Client: The site on ribosome-recycling factor from Thermomicrobium roseum mixes leucine-rich patches with charged side chains. How does a binder cover the greasy parts while accommodating the charges?

The target sequence is: MIDEILRDAEQRMKKSIELLRQELAGIRAGRAAPSLLEHLEVNYYGTPTPLNQLATISAPEARLLVVQVWDRNAVSAVEKAIRQSELGLNPSVDGQTLRIQLPPLTEERRRQLVKLVHEEVEETKVAIRNIRRDALADIKELLKNKEISEDDERRAEQRLQDLTNRYIAEADKLGKQKEHDILEI

The starting minibinder, 91 residues long, is: SAEKEEVKRFLSKLGGLLTIDEKLKSFSPLEKAMVIEDYKNFLKVRLSFIKDTFEPEEFKYAEELINNYKDDPEIKKRIDEYVKRLRRRFQ

Predicted structure:
């Protein structure tokens, strides 16, 4: 039935958009994330130990990492590991708390992330057009088997095109919103 | 078939970890680390969307490969072997 074909196509297109939305949300564009330091090895009483087993790591601000070391005797080892990580980080120590300020990504690097956004938008649009192609083939099969009229097929194809255009526009909108977010400092 | 294509795209992007450090060699170490973390998050989102096409152990191993990625020949070898193995499975 035509309505089932179109409903299935729309459900698949919505899923493609949801994938894009979640993929773009994962691009933090240089925002502080605890994962940057979680696996950093610290010499803890002679044993290489991941930082996340010695401390609580948080990102309370966009470019600030805070490391709260559980064992006060490990603070110096944690500071040393961060400085020696070759990331160019300069922790500020206050008791058992280390604060690490991150610089923003350069505009050039931000534009490279925008290129990734554009690539994913185009992949999503290709996926949406492929869904349209599959649905069109199903509609034409119904016509070939004389299960629908030529008028029915023509109306279904227009509905399918309108559906496709809406989801293509949504993919573009998500990409433009993310691009603006990445390029604002 | 559509599910297989999504898996193939994931495997291609997962294979991107094999060259990402070379592609970012002009970046400062911190910039490289931040961009790689974004790429890892991107991979995990795509993996979660195809979770049902994987055996549970395959899925967990893919997550581990992504989460523990670093520029190390043994880790890159495991990623390369995983990608090649799963490409055959999903042909």
């Amino acid at each position: 039935m035509i309505d089932e074909i179109l409903r299935d196509a729309e459900q698949r297109m919505k899923k493609s958009i949801e994938l894009l939305r979640q993929e773009l949300a994962g691009i933090r564009a240089g925002r502080a994330a605890p994962s940057l330091l979680e696996h950093l090895e610290v010499n803890y009483y002679g044993t290489p130990t991941p930082l996340n087993q010695l401390a609580t790591i948080s990102a309370p601000e966009a470019r600030l990492l805070v490391v709260q070391v559980w064992d006060r005797n490990a603070v110096s080892a944690v500071e040393k590991a961060i400085r020696q990580s070759e990331l160019g980080l300069n922790p500020s120590v206050d008791g058992q708390t280390l604060r690490i300020q991150l610089p923003p990504l350069t505009e050039e690097r931000r534009r490279q992330l925008v290129k990734l956004v554009h690539e994913e938008v185009e992949e999503t649009k290709v996926a949406i057009r492929n869904i349209r192609r599959d649905a069109l083939a199903d509609i034409k099969e119904l016509l070939k088997n004389k299960e629908i009229s030529e008028d029915d097929e023509r109306r279904a194809e227009q509905r399918l095109q309108d559906l496709t255009n809406r989801y293509i526009a949504e993919a573009d909108k998500l990409g433009k919103q993310k691009e603006h977010d990445i390029l604002e400092i | 078939s559509a599910e297989k294509e999504e898996v193939k795209r994931f495997l291609s992007k997962l294979g991107g970890l094999l060259t990402i450090d070379e592609k970012l060699k002009s970046f400062s170490p911190l910039e490289k680390a931040m961009v790689i973390e974004d790429y890892k998050n991107f991979l995990k989102v795509r993996l979660s969307f195809i979770k049902d096409t994987f055996e549970p152990e395959e899925f967990k191993y893919a997550e581990e490969l992504i989460n523990n990625y670093k520029d190390d020949p043994e880790i890159k070898k495991r990623i390369d072997e995983y990608v090649k193995r799963l490409r055959r499975r999903f042909q």

Consultant: That takes a position-by-position comparison of each candidate with the parent sequence, meaning the best design so far. All structures and binding changes here are computed predictions, not measurements.

Client: What does E6→F + E37→S + P56→E do to binding?

Consultant: Nothing notable; predicted binding holds steady, and the parent sequence stays. In the binder's first helix, F6 gains packing against target K15, S16 and L19. In its second, S37 keeps the hydrogen bond to target S35 but loses the packing there. Position 56 makes no steady contact either way. Gains and losses may cancel.

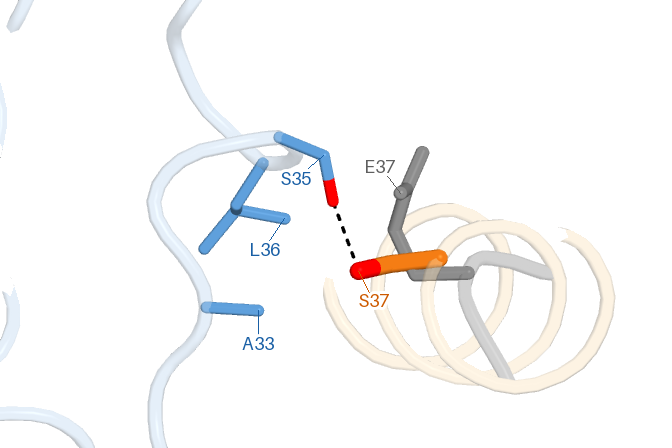
E37→S, with the old side chain gray, the new one orange, and target A33, S35 and L36 blue. Throughout, dashed lines are the polar contacts of just the one model drawn; some don't hold up in repeat predictions, and the text doesn't count them.

Client: What happens when the binder carries P29→G + V45→M + F49→R?

Consultant: Predicted binding deteriorates, so these second-helix mutations are dropped. F49 lies across target K15, E18, L19 and Q22, whereas arginine pairs with target E23. M45 loses target Q22, G29 only grazes target L87, and the binder shifts. A salt bridge may be poor compensation for broad aromatic packing, though no mutation is isolated.

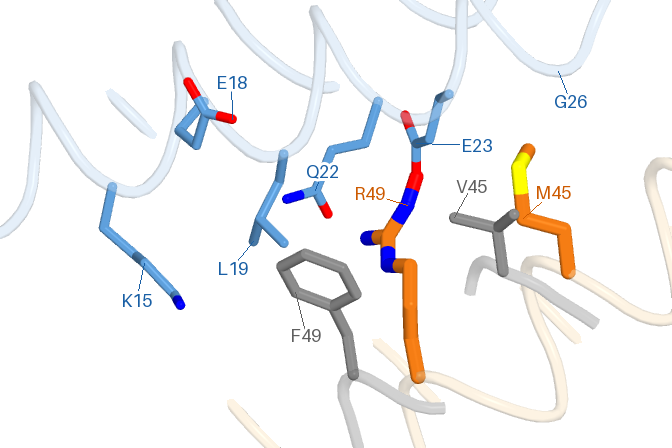
F49→R + V45→M beside target K15, E18, L19, Q22 and E23.

Client: True or false: F27→L + E31→D + N68→F strengthens binding.

Consultant: True, predicted binding improves, and this becomes the parent sequence. In the second helix, the shorter D31 trades a salt bridge with target R109 for a hydrogen bond to T106, while still resting against R109. Binder loop residue 27 moves from target R109 to E108, keeping Q112, and third-helix F68 settles on target H39. Any of the three could be responsible.

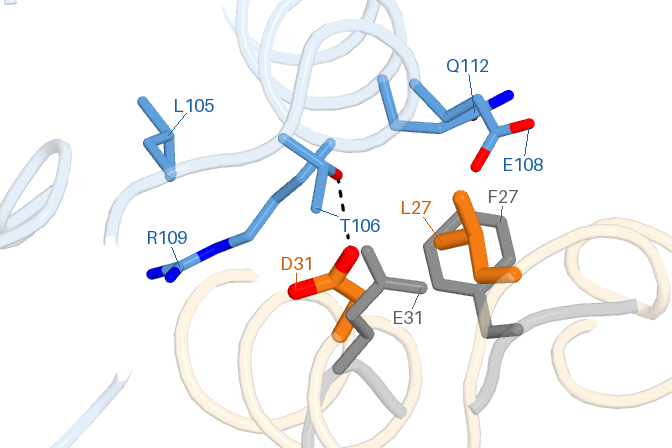
E31→D + F27→L near target T106, E108, R109 and Q112.

Client: Is binding better after L30→F, or not?

Consultant: Better, yes, in the prediction, and F30 is carried forward. This second-helix residue keeps target L89, L102 and P103 and exchanges L87 for L36. The larger ring plausibly fills that hydrophobic patch more completely.

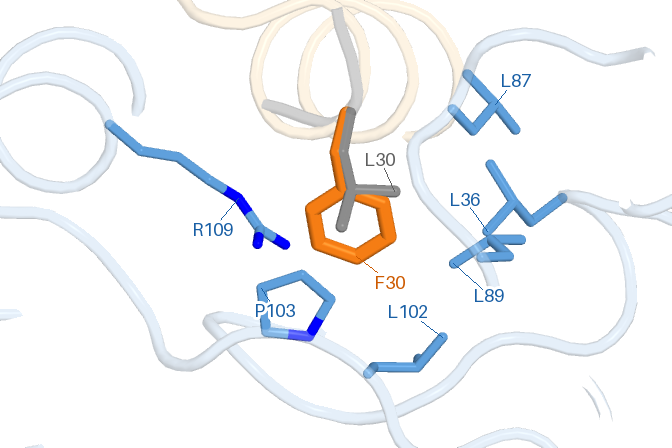
L30→F among target L36, L87, L89, L102 and P103.

Client: In which direction does A2→P + E6→L push binding?

Consultant: Upward, as modelled, so both join the parent sequence. The old first-helix residues hardly reach the target; now P2 rests on target R12 and L6 on target K15, presumably along their hydrocarbon stems. Binder R9 also replaces K13 in a salt bridge with target E123. The two mutations' contributions cannot be separated.

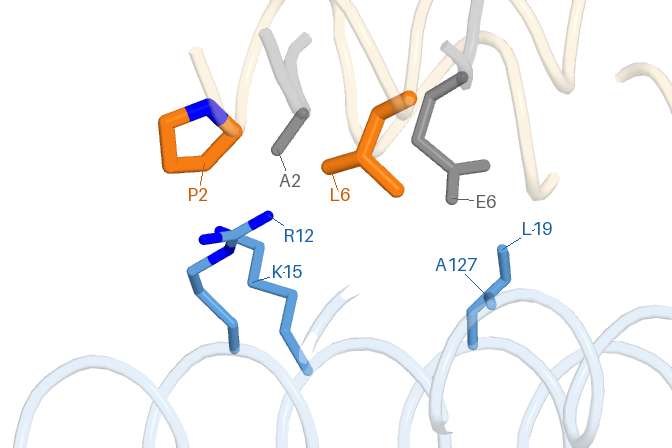
A2→P + E6→L near target R12, K15, L19 and A127.

Client: Would you expect F42→V + F68→N to destabilise the complex?

Consultant: No, predicted stability stays about the same, and the parent sequence stands. In the second helix, V42 loses target L116 but retains E23, I27 and E120. N68 gives up packing on target H39 and P50. Neither ring seems essential.

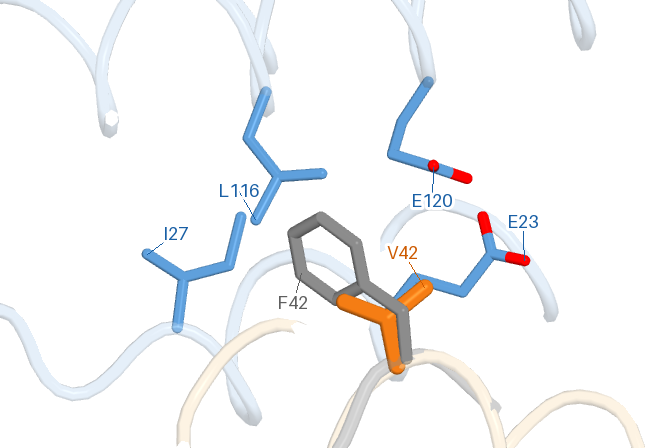
F42→V beside target E23, I27, L116 and E120.

Client: What does F42→K + F68→N do to binding?

Consultant: It weakens predicted binding and is not kept. K42 touches the same target residues as valine and adds a salt bridge to target E120, while N68 has no steady contact. Only position 42 differs from the previous candidate, which points to lysine. Partly burying its charge near target I27 may cost more than the pairing returns.

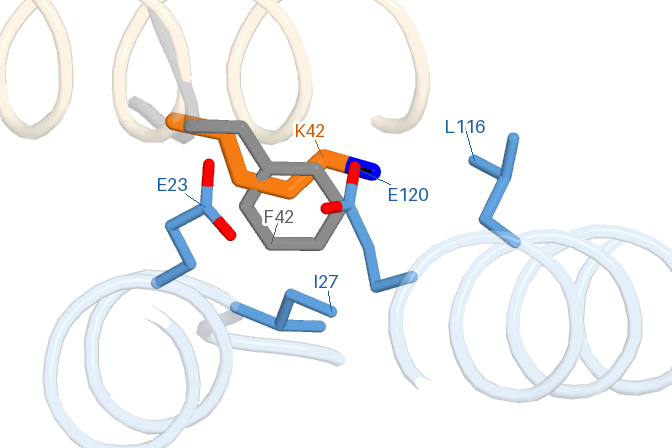
F42→K beside target E23, I27, L116 and E120.

Client: What happens with K13→N + D38→Q?

Consultant: Binding is expected to deteriorate, so neither is adopted. First-helix K13 loses its salt bridge to target E120, while second-helix Q38 lies against target I27 and L113, just as aspartate does. Losing the charge pair is a plausible cause, but glutamine may contribute.

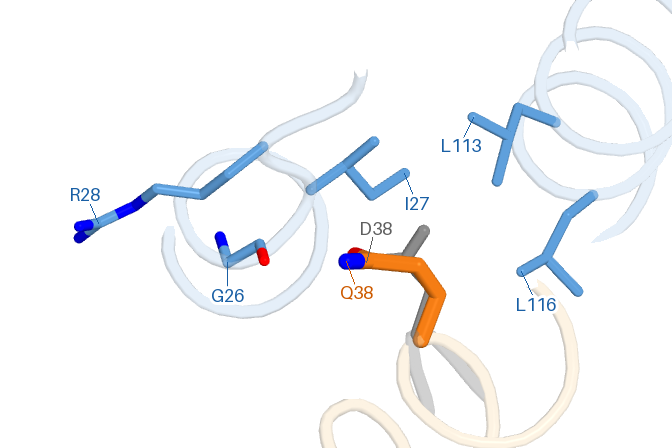
D38→Q near target I27, R28, L113 and L116.

Client: True or false: D31→E + D38→M strengthens binding.

Consultant: False; predicted binding gets far weaker, and the parent sequence stays. There, D31 hydrogen-bonds to target T106 and by now also pairs with R109, while D38 touches target I27 and L113. The candidate cannot be placed reliably on the target, so there are no new contacts to explain the drop.

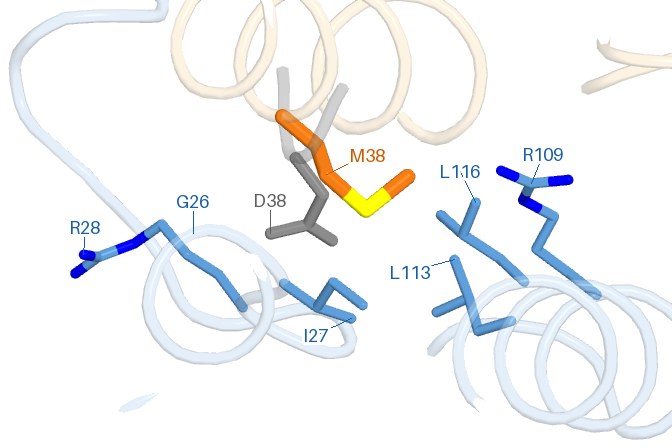
D38→M with target I27, R28, R109 and L113.

Client: Is binding better after D38→A, or not?

Consultant: Better, yes, as computed, and A38 enters the parent sequence. Aspartate presses against target I27 and L113, whereas alanine merely brushes L113 and L116. The likely benefit is removing a carboxylate from greasy surroundings, where shedding water is costly. Binder F30 also gains contact with target R109.

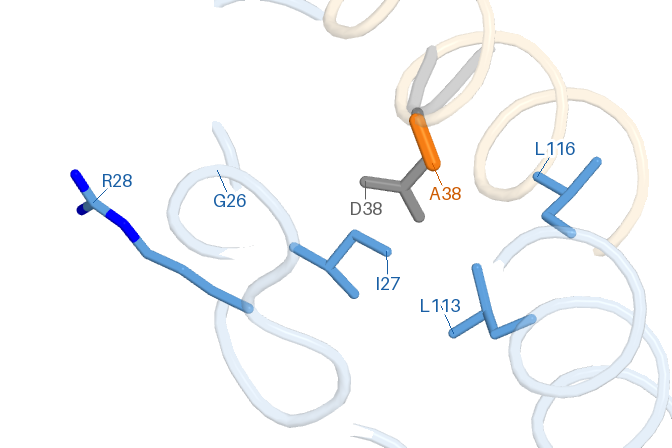
D38→A near target I27, R28, L113 and L116.

Client: In which direction does F30→Y + V45→N + F49→Y push binding?

Consultant: Sharply downward in the prediction, so none is retained. Y30 swaps target L36 for L87, bringing a hydroxyl into the hydrophobic patch. N45 replaces packing on target Q22 with a hydrogen bond to its backbone, and Y49 loses target E18 and Q22. Added polarity at packing positions may be the trouble, though this candidate cannot say where.

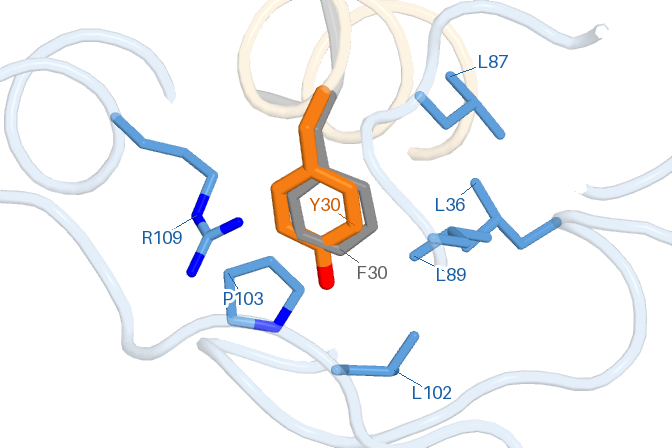
F30→Y among target L36, L87, L89, L102 and P103.

Client: Would you expect F49→Y alone to destabilise the complex?

Consultant: No, modelled stability is about level, and the parent sequence keeps F49. Tyrosine loses target E18 but still covers K15, L19 and Q22, adding a hydrogen bond to Q22. The previous drop therefore probably involves F30→Y, V45→N or the combination.

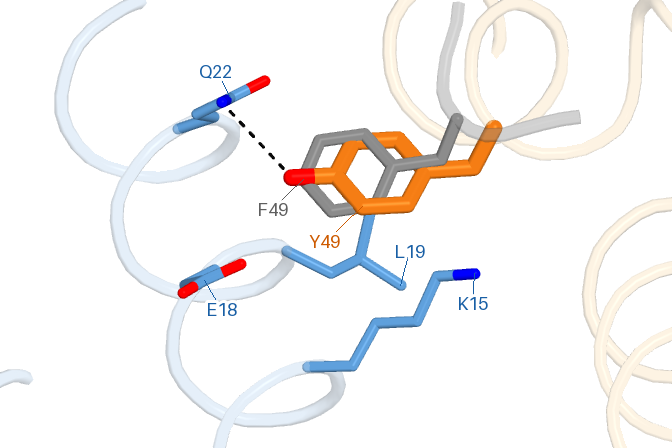
F49→Y beside target K15, E18, L19 and Q22.

Client: What does F42→V + F54→L do to binding?

Consultant: Nothing notable is predicted, so the parent sequence is unchanged. Valine again lets go of target L116 while holding E23, I27 and E120, which apparently suffices. Binder loop position 54 has no lasting target contact with either side chain.

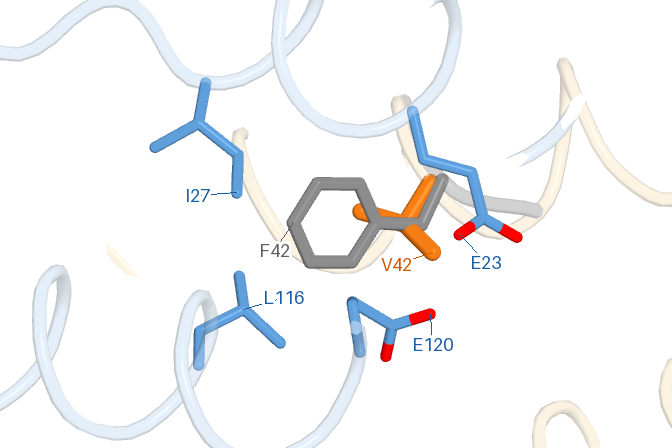
F42→V with target E23, I27, L116 and E120.

Client: What happens with F42→V + F68→N, now that the binder has A38?

Consultant: Predicted binding stays level, and neither is carried forward. V42 makes the same reduced contacts, and N68 replaces packing on target H39 and P50 with a hydrogen bond to H39. Both rings look dispensable in this background too.

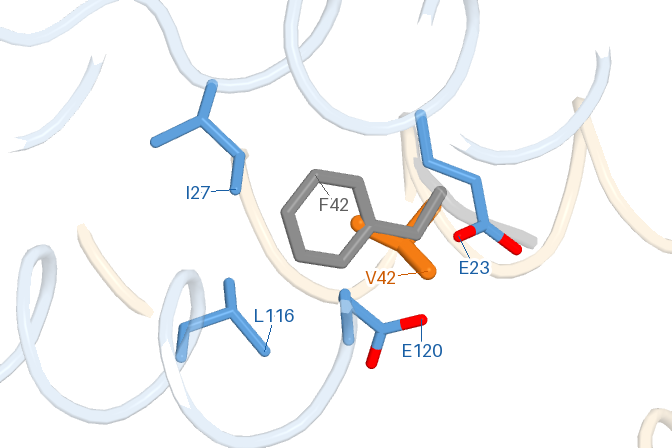
F42→V near target E23, I27, L116 and E120.

Client: True or false: D31→E alone strengthens binding.

Consultant: False; predicted binding is far weaker, so D31 stays. Aspartate engages target T106 and R109, whereas glutamate leaves no trustworthy bound arrangement. One extra methylene may spoil that fit, and this could account for the D31→E + D38→M result without implicating methionine. Yet the starting design docks with E31, so the penalty seems to depend on the surrounding sequence.

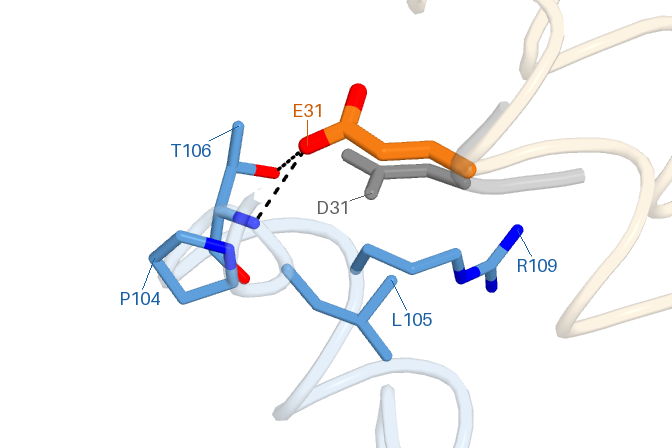
D31→E with target P104, L105, T106 and R109.

Client: Is binding better after F30→M + N67→Y, or not?

Consultant: It's predicted to be worse, and both are set aside. M30 retains target L36, L89 and P103 but loses L102 and R109. Third-helix Y67 keeps target H39 and adds a hydrogen bond to N52. Flexible methionine may fill the patch less well than phenylalanine, although its effect is not isolated.

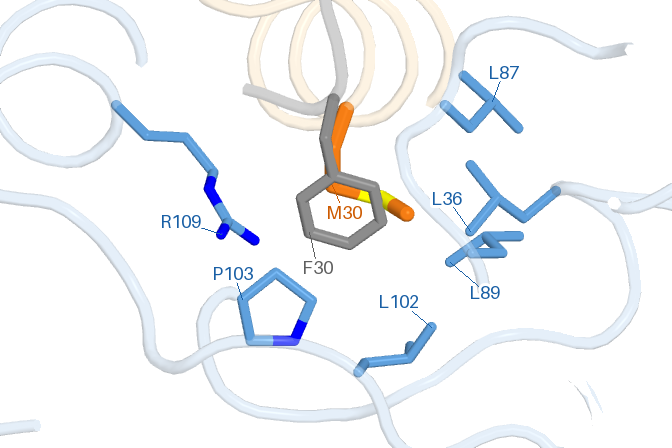
F30→M among target L36, L89, L102, P103 and R109.

Client: Which design comes out best overall?

Consultant: The one carrying A2→P + E6→L + F27→L + L30→F + E31→D + D38→A + N68→F. It is predicted to bind far better than the start, with a confidently modelled interface.

Its sequence is: SPEKELVKRFLSKLGGLLTIDEKLKSLSPFDKAMVIEAYKNFLKVRLSFIKDTFEPEEFKYAEELINFYKDDPEIKKRIDEYVKRLRRRFQ

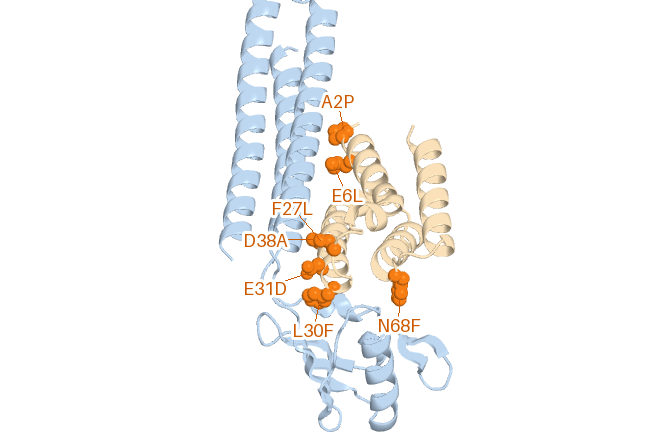
The final complex, with the target pale blue, the binder pale orange and side chains that differ from the start as orange spheres.

Client: So what does this target want from a binder?

Consultant: The predictions favor an interface built on the binder's second helix: phenylalanine at 30 for the patch around target L36, L89 and L102, a short aspartate at 31 for target T106 and R109, and small, uncharged alanine at 38 near target L113. Binder position 42 accepts phenylalanine or valine, and 49 accepts phenylalanine or tyrosine over target L19.

Around that core, the best design pairs binder R9, K13 and R46 with the acidic cluster of target E23, E120 and E123, and lays nonpolar P2 and L6 against target R12 and K15. The ring at binder position 68 seems optional.

The predictions argue most directly against glutamate at binder position 31, aspartate at 38 and lysine at 42. Less certainly, because those mutations come in groups, they discourage polar groups at 30 and 45, methionine at 30, arginine at 49 and losing the charge at 13.